# Side-chain replacements in a minibinder against a PemK/MazF family toxin

The starting design was a helical minibinder of 75 residues, set against a type II toxin-antitoxin system PemK/MazF family toxin from Actinomycetota. All structures and effects on binding reported here came from computation, not experiment.

Target: MNRGDVYSIILPQNAGHEISGKRFAVILQSDAFLPRSVVIIAPTSQSARPIVLRPQIEIGGDITRVVLDQVRAVSIDRLKDHIGTIEVHEQWAIDDAIRALFGLN

Starting design: MLEELLNMNNKEDAEELLMLFAWAYEQFGRESFPESRRSLIEEYKKLAKDGKLSDKKAMKLAKKLAKEYKKVINS

Predicted starting complex, target first:
């Protein structure tokens, strides 16, 4: 499991209906600082508005967006199937968006 | 959602916020962070590594970190 890998995940469900359930998520961490049971992810959404915090990627030939404003630290047990790995230029766009999200230089 | 974590309704929110900032700190380096946030993140990492991070300390650090972050985002 490496940074830029895409997994299917199951997100926690509250009172909602069609919003919960299976999603895809991009692995954001490259080093194991956190406990081995925790991973940093951002979910993807094909219907997300195109803002700077939601860079575009391609998964299995389908265009989608990484919703970085919904970044989470989740249990690794929520990751199910490995779907693919993003391209280097997609990783660079994600890094730029993370810098903006956290107010970094 | 980062905005929801900043409200910190419970200790789980505080721990998640601290972990997200610690991850970003490791990923992008200390020089990328304003000094006020650096000291808070480093205190969190040290207490967590030493096994000295009580729930009360975690909440306090997370609240300070959220305050400093809001200053940057709202400026």
């Amino acid at each position: 499991m490496n940074r830029g890998d895409v997994y299917s995940i199951i997100l926690p469900q509250n009172a909602g209906h069609e919003i919960s359930g299976k999603r895809f998520a991009v692995i954001l961490q490259s080093d194991a600082f956190l406990p081995r049971s925790v991973v940093i992810i951002a979910p993807t959404s094909q219907s997300a508005r195109p803002i700077v915090l939601r860079p575009q990627i391609e998964i299995g030939g389908d265009i989608t967006r990484v919703v970085l404003d919904q970044v989470r630290a989740v249990s690794i047990d929520r990751l199910k199937d490995h779907i693919g790995t993003i391209e280097v230029h997609e990783q660079w766009a994600i890094d730029d968006a993370i810098r903006a999200l956290f107010g970094l230089n | 959602m980062l905005e929801e974590l900043l409200n910190m309704n419970n200790k789980e929110d505080a721990e998640e916020l601290l972990m997200l900032f610690a991850w970003a700190y490791e990923q992008f380096g200390r020089e990328s962070f304003p000094e006020s946030r650096r000291s808070l993140i480093e205190e969190y990492k040290k207490l967590a590594k030493d096994g000295k991070l009580s729930d009360k300390k975690a909440m306090k650090l997370a609240k300070k970190l959220a305050k400093e972050y809001k200053k940057v985002i709202n400026s």

Helix 2 supplied most of the interface. Its L20, F21, W23, A24 and F28 covered a largely hydrophobic target surface including I40, I98, F102 and L104, while E16 formed a salt bridge with target R72. The following loop lay along the target's C-terminus, and binder R37 and Y69 hydrogen-bonded to the nearby target backbone.

## M1->S and Q27->E

Binder M1 rested on target Q70, and Q27 on target R3. Predicted engagement of the target intensified with these replacements, and the variant became the running best. S1 added hydrogen bonds to target E18, while E27 formed a salt bridge with target R3 and hydrogen-bonded to target S30. Both sites may have contributed.

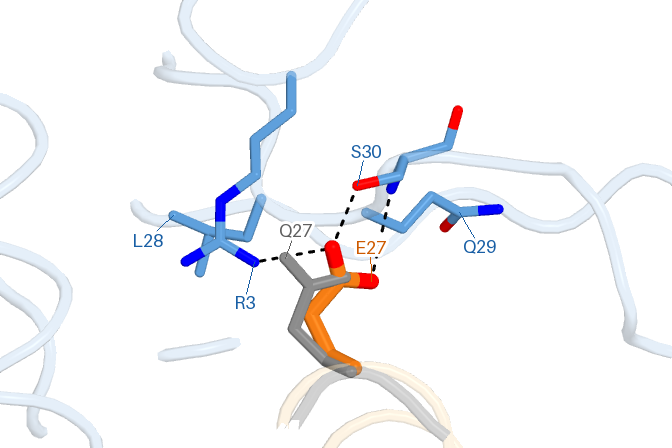
Q27->E beside target R3, Q29 and S30, with the old side chain gray, the new one orange and target residues blue. In every panel, a dashed line is a polar contact in that particular model; only those that persist from model to model count as bonds in the text.

## M19->L

M19, in helix 2, touched target L34 and A73. Bearing leucine, the binder was predicted to bind with about the same strength, and methionine stayed. L19 reached only A73, suggesting that the L34 contact mattered little.

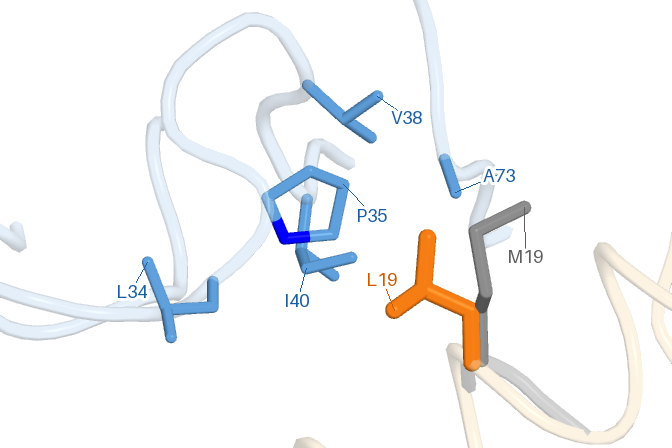
M19->L near target L34, V38 and A73.

## W23->F and Y69->I

W23 lay among target L28, Q29, F33, I40, I98 and F102 and hydrogen-bonded to the L28 backbone. Y69 bonded to the backbone of target L101 and leaned on F102. This variant was modelled as a far weaker binder than the running best and was discarded. F23 lost the hydrogen bond and its contacts with target F33 and F102, while I69 made no lasting contact. The two effects could not be separated.

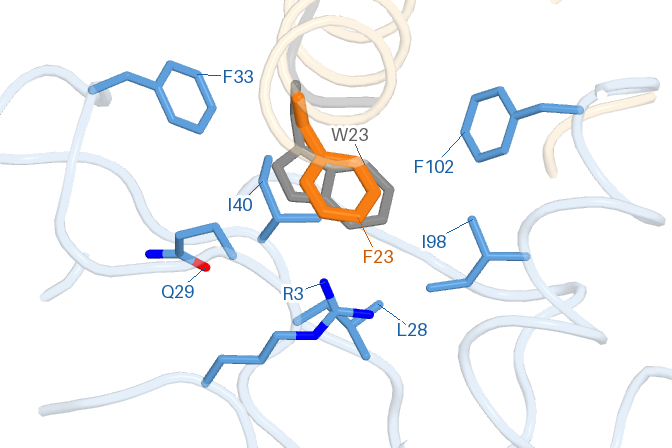
W23->F among target L28, Q29, I40, I98 and F102.

## E16->P and Y69->V

E16 paired with target R72 and bonded to the A73 backbone, and Y69 held target L101 and F102. In the prediction, the variant bound far less strongly and was rejected. P16 lost both interactions, and V69 only grazed L101. Proline may also have disturbed helix 2.

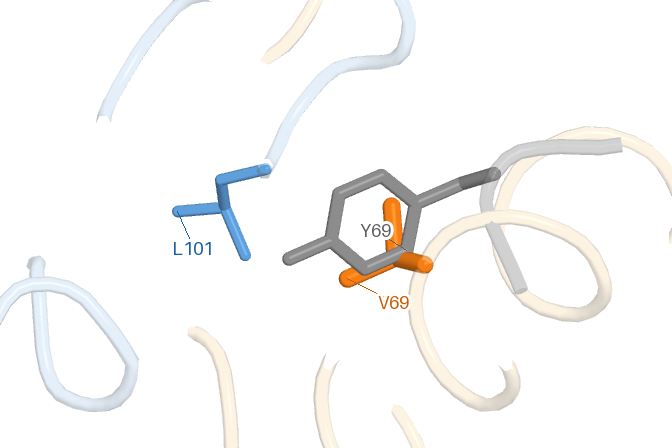
Y69->V near target L101, with the old binder laid onto the new pose.

## E27->N

E27 engaged target R3, Q29 and S30. This replacement hindered predicted binding, so glutamate stayed. N27 kept just a hydrogen bond to R3, probably because the shorter, neutral side chain could neither pair with the arginine's charge nor reach S30.

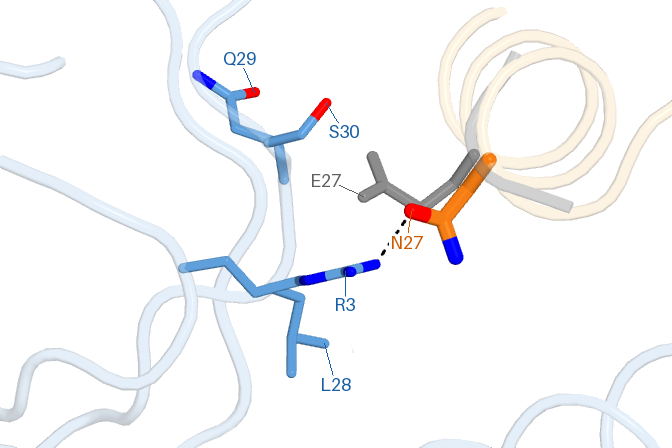
E27->N beside target R3, Q29 and S30.

## L2->N and W23->I

L2 touched target L101 and shared a backbone hydrogen bond with target D69, while W23 sat against the hydrophobic surface around target I40 and I98. With both replaced, modelled binding dropped sharply, and neither change was kept. The binder could not be placed reliably, so its new contacts were unknown. Losing hydrophobic bulk at two sites was a plausible cause.

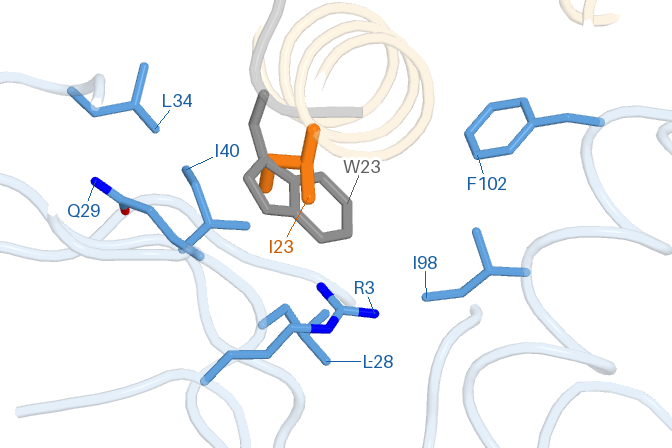
W23->I among target L28, I40, I98 and F102.

## F33->I and Y69->F

Binder F33 lay on target L104, and Y69 contacted target L101 and F102. Computed engagement waned, and the running best stood. I33 and F69 still touched L104 and F102 respectively, but without its hydroxyl, residue 69 lost the bond to L101. Binder S32 also lost a hydrogen bond to target R99. Either replacement could have been responsible.

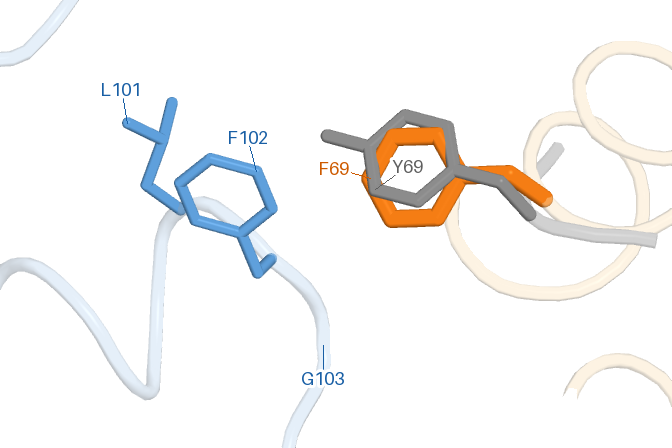
Y69->F beside target L101, F102 and G103.

## L2->F

L2, in helix 1, contacted target D69 and L101. With phenylalanine there, the binder was predicted to bind more strongly and became the running best. F2 kept both contacts and also reached target F102, so the larger ring probably covered more of the hydrophobic surface.

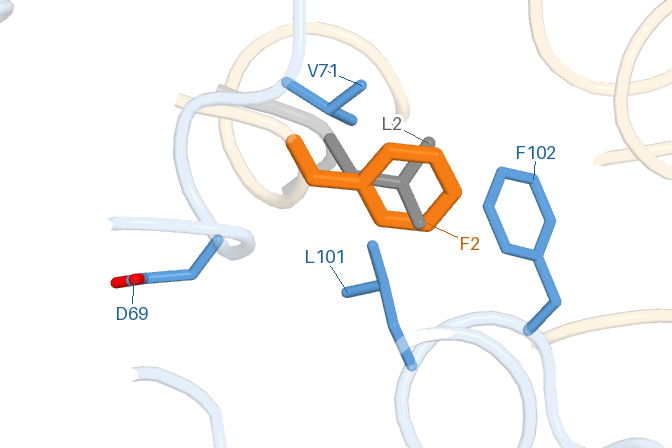
L2->F near target D69, L101 and F102.

## E26->D and E27->V

E26 rested on target F33, and E27 bonded to target R3 and S30. Carrying these replacements, the design was expected to be a weaker binder and was dropped. Both shorter side chains only brushed their former partners. The lost salt bridge was a likely contributor, as with asparagine at position 27.

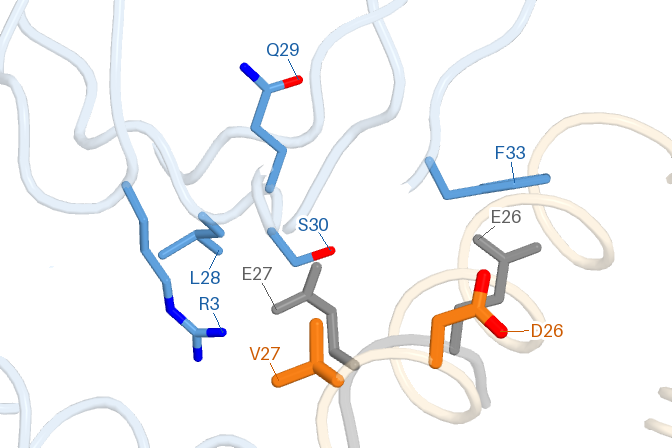
E26->D and E27->V near target R3, S30 and F33.

## S1->M and K45->M

The S1 backbone hydrogen-bonded to target E18, while K45, in helix 3, had no persistent contact. The modelled variant bound less strongly than the running best and was set aside. M1 lost the bond and only skimmed target D69 and Q70. M45 gained contact with target F33, as did binder A22, but these gains apparently did not compensate.

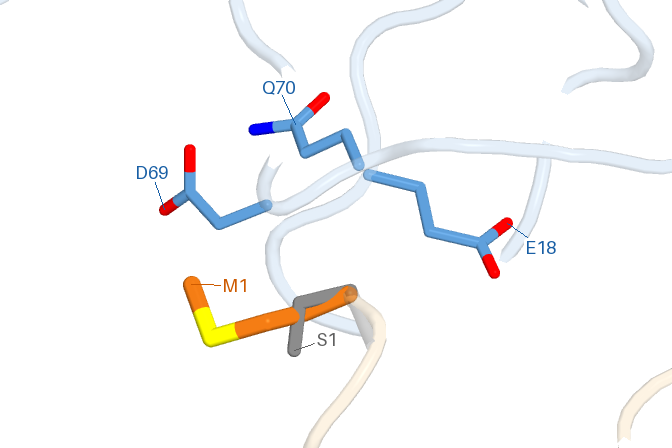
S1->M near target E18, D69 and Q70.

## W23->F and F28->Y

W23 touched target L28, Q29, I40, I98 and F102, and F28 lay against target D95, I98, R99 and L104. Together the replacements helped predicted binding, giving a new running best. Both rings retained those contacts, and Y28 added a hydrogen bond to D95, a plausible source of the gain. That F23 was tolerated here suggested that Y69->I had caused much of the earlier loss, although the surrounding sequence differed.

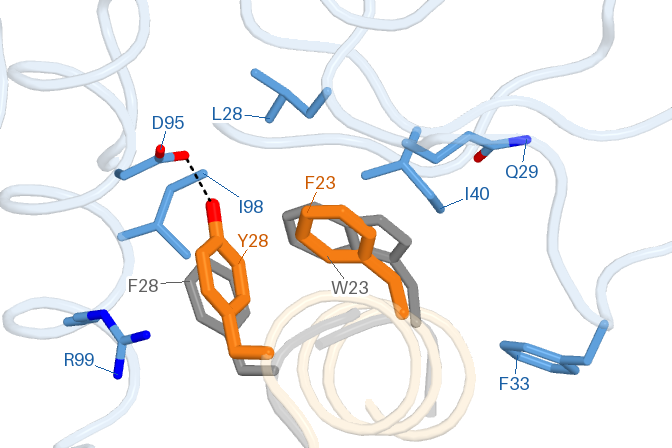
W23->F and F28->Y among target L28, I40, D95, I98 and R99.

## E26->K and Y69->K

E26 touched target F33, and Y69 held target L101 and F102. Binding fell in the model, and the pair was rejected. K26 left F33 and only grazed target D31, whereas K69 preserved both of tyrosine's contacts. The cost may have lain at position 26 or in lysine's greater flexibility at 69.

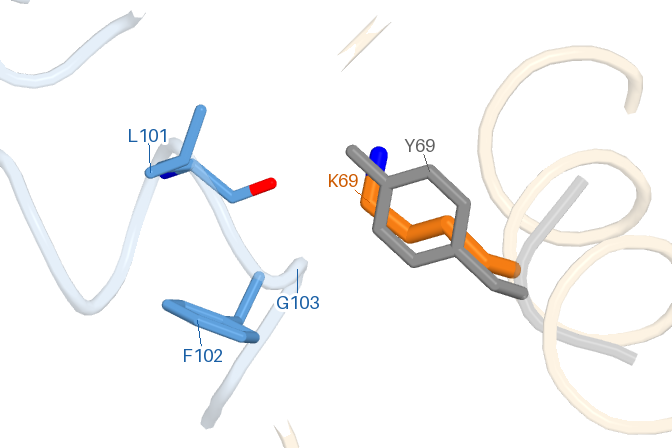
Y69->K beside target L101, F102 and G103.

## E31->A and F33->I

In the binder's loop, the E31 backbone bonded to target N105, and F33 lay on target L104. Predicted engagement weakened, so neither replacement was retained. I33 still touched L104, but A31 lost its bond, and binder S32 lost contacts with target R99 and L104. Binder E27 also came near the like-charged target D31. The loop had probably shifted.

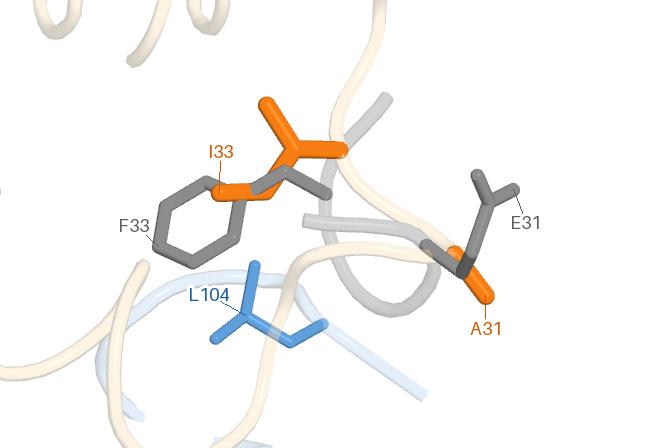
E31->A and F33->I near target L104.

## Y28->H

Y28 hydrogen-bonded to target D95 and touched I98, R99 and L104. Bearing histidine, the binder was computed to bind less strongly, and tyrosine stayed. H28 touched only D95 and I98 and made no hydrogen bond, suggesting that its smaller ring could not span the site.

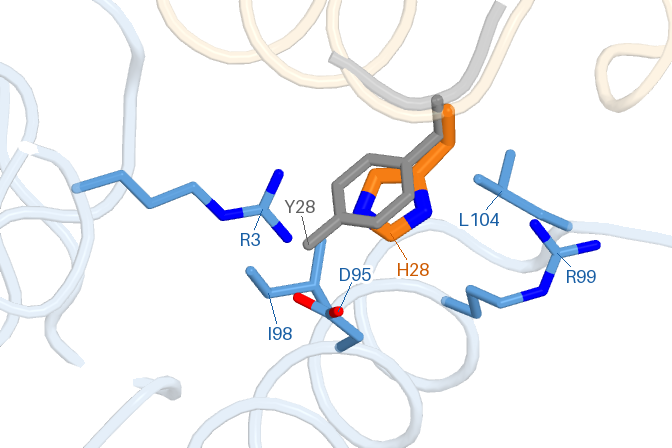
Y28->H among target D95, I98, R99 and L104.

## E4->D and E31->D

E4 sat near the like-charged target E18, and the E31 backbone bonded to target N105. The variant was predicted to be about as strong a binder as the running best, which it did not displace. Both interactions persisted, consistent with replacements that preserved charge and backbone.

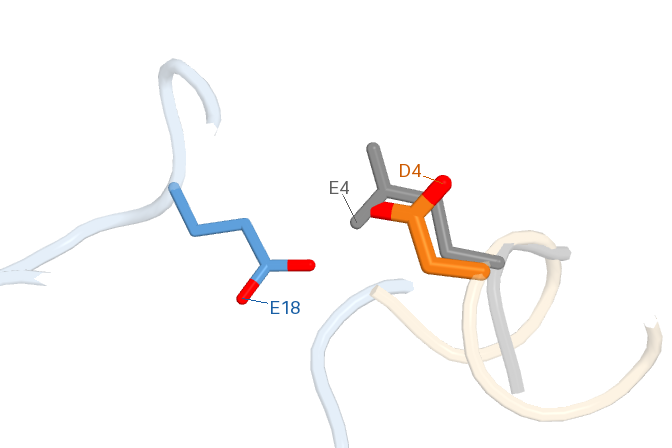
E4->D near target E18.

## S1->M and Y28->F

S1 bonded to target E18, and Y28 to target D95. In the model, this variant bound less strongly and was not kept. M1 rested on target E18 and Q70, and F28 kept tyrosine's packing, but both hydrogen bonds disappeared. Either loss could have explained the decline.

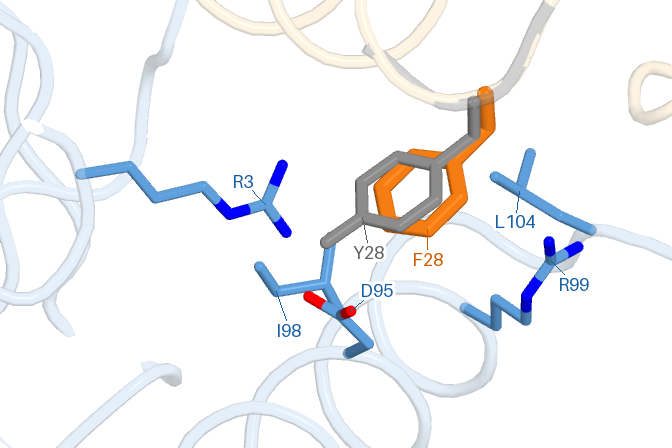
Y28->F among target D95, I98, R99 and L104.

## S32->G

S32 hydrogen-bonded to target R99 and, through its backbone, to N105, and it touched L104. Glycine hindered computed binding, so serine stayed. G32 only brushed L104 and N105, and binder Y28 lost contact with L104. Removing the side chain probably loosened the loop besides costing the bond to R99.

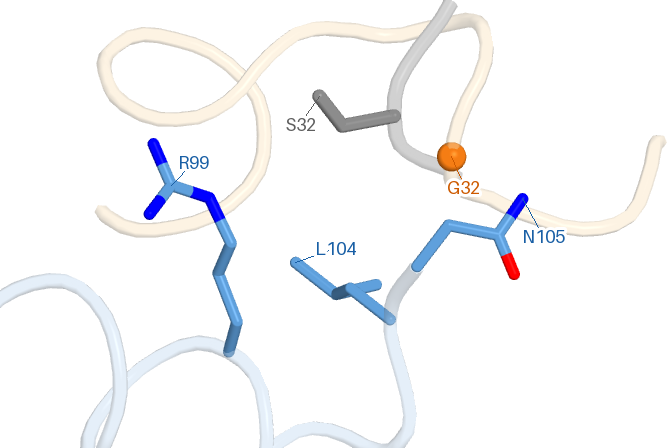
S32->G beside target R99, L104 and N105.

## The best design and what the predictions favored

The best design carried M1->S, L2->F, W23->F, Q27->E and F28->Y. It was predicted to bind far better than the starting design, with a confidently modelled interface.

Final design: SFEELLNMNNKEDAEELLMLFAFAYEEYGRESFPESRRSLIEEYKKLAKDGKLSDKKAMKLAKKLAKEYKKVINS

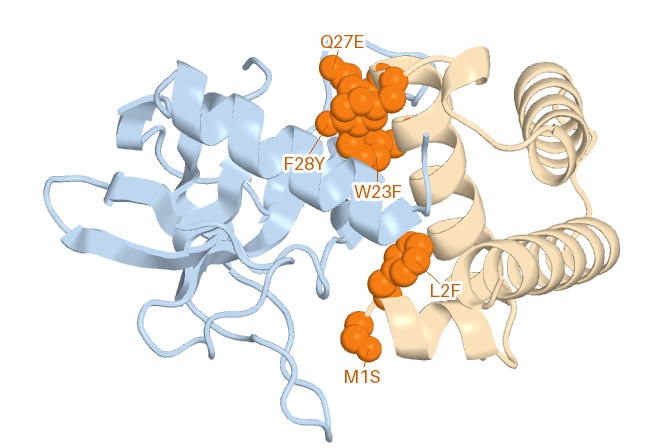
The final complex, with the target pale blue, the binder pale orange and side chains that differ from the start as orange spheres.

The predictions favored a hydrophobic, largely aromatic binder face over target I40, I98, L101, F102 and L104, supplied chiefly by F2, L20, F21, F23 and Y28. Position 23 accommodated tryptophan or phenylalanine, and position 28 did best with tyrosine, which both filled its site and reached target D95.

Around that face, they favored glutamate at binder position 27 for target R3 and S30, and serine at 32 for target R99 and N105. Binder S1, E16, E26, F33 and Y69 also appeared worth keeping, although the evidence came only from paired replacements. Leucine at 19 and aspartate at 4 and 31 were tolerated. The changes to avoid were short, uncharged side chains at 27, histidine at 28, glycine at 32 and, less certainly, proline at 16 or aliphatic replacements for Y69.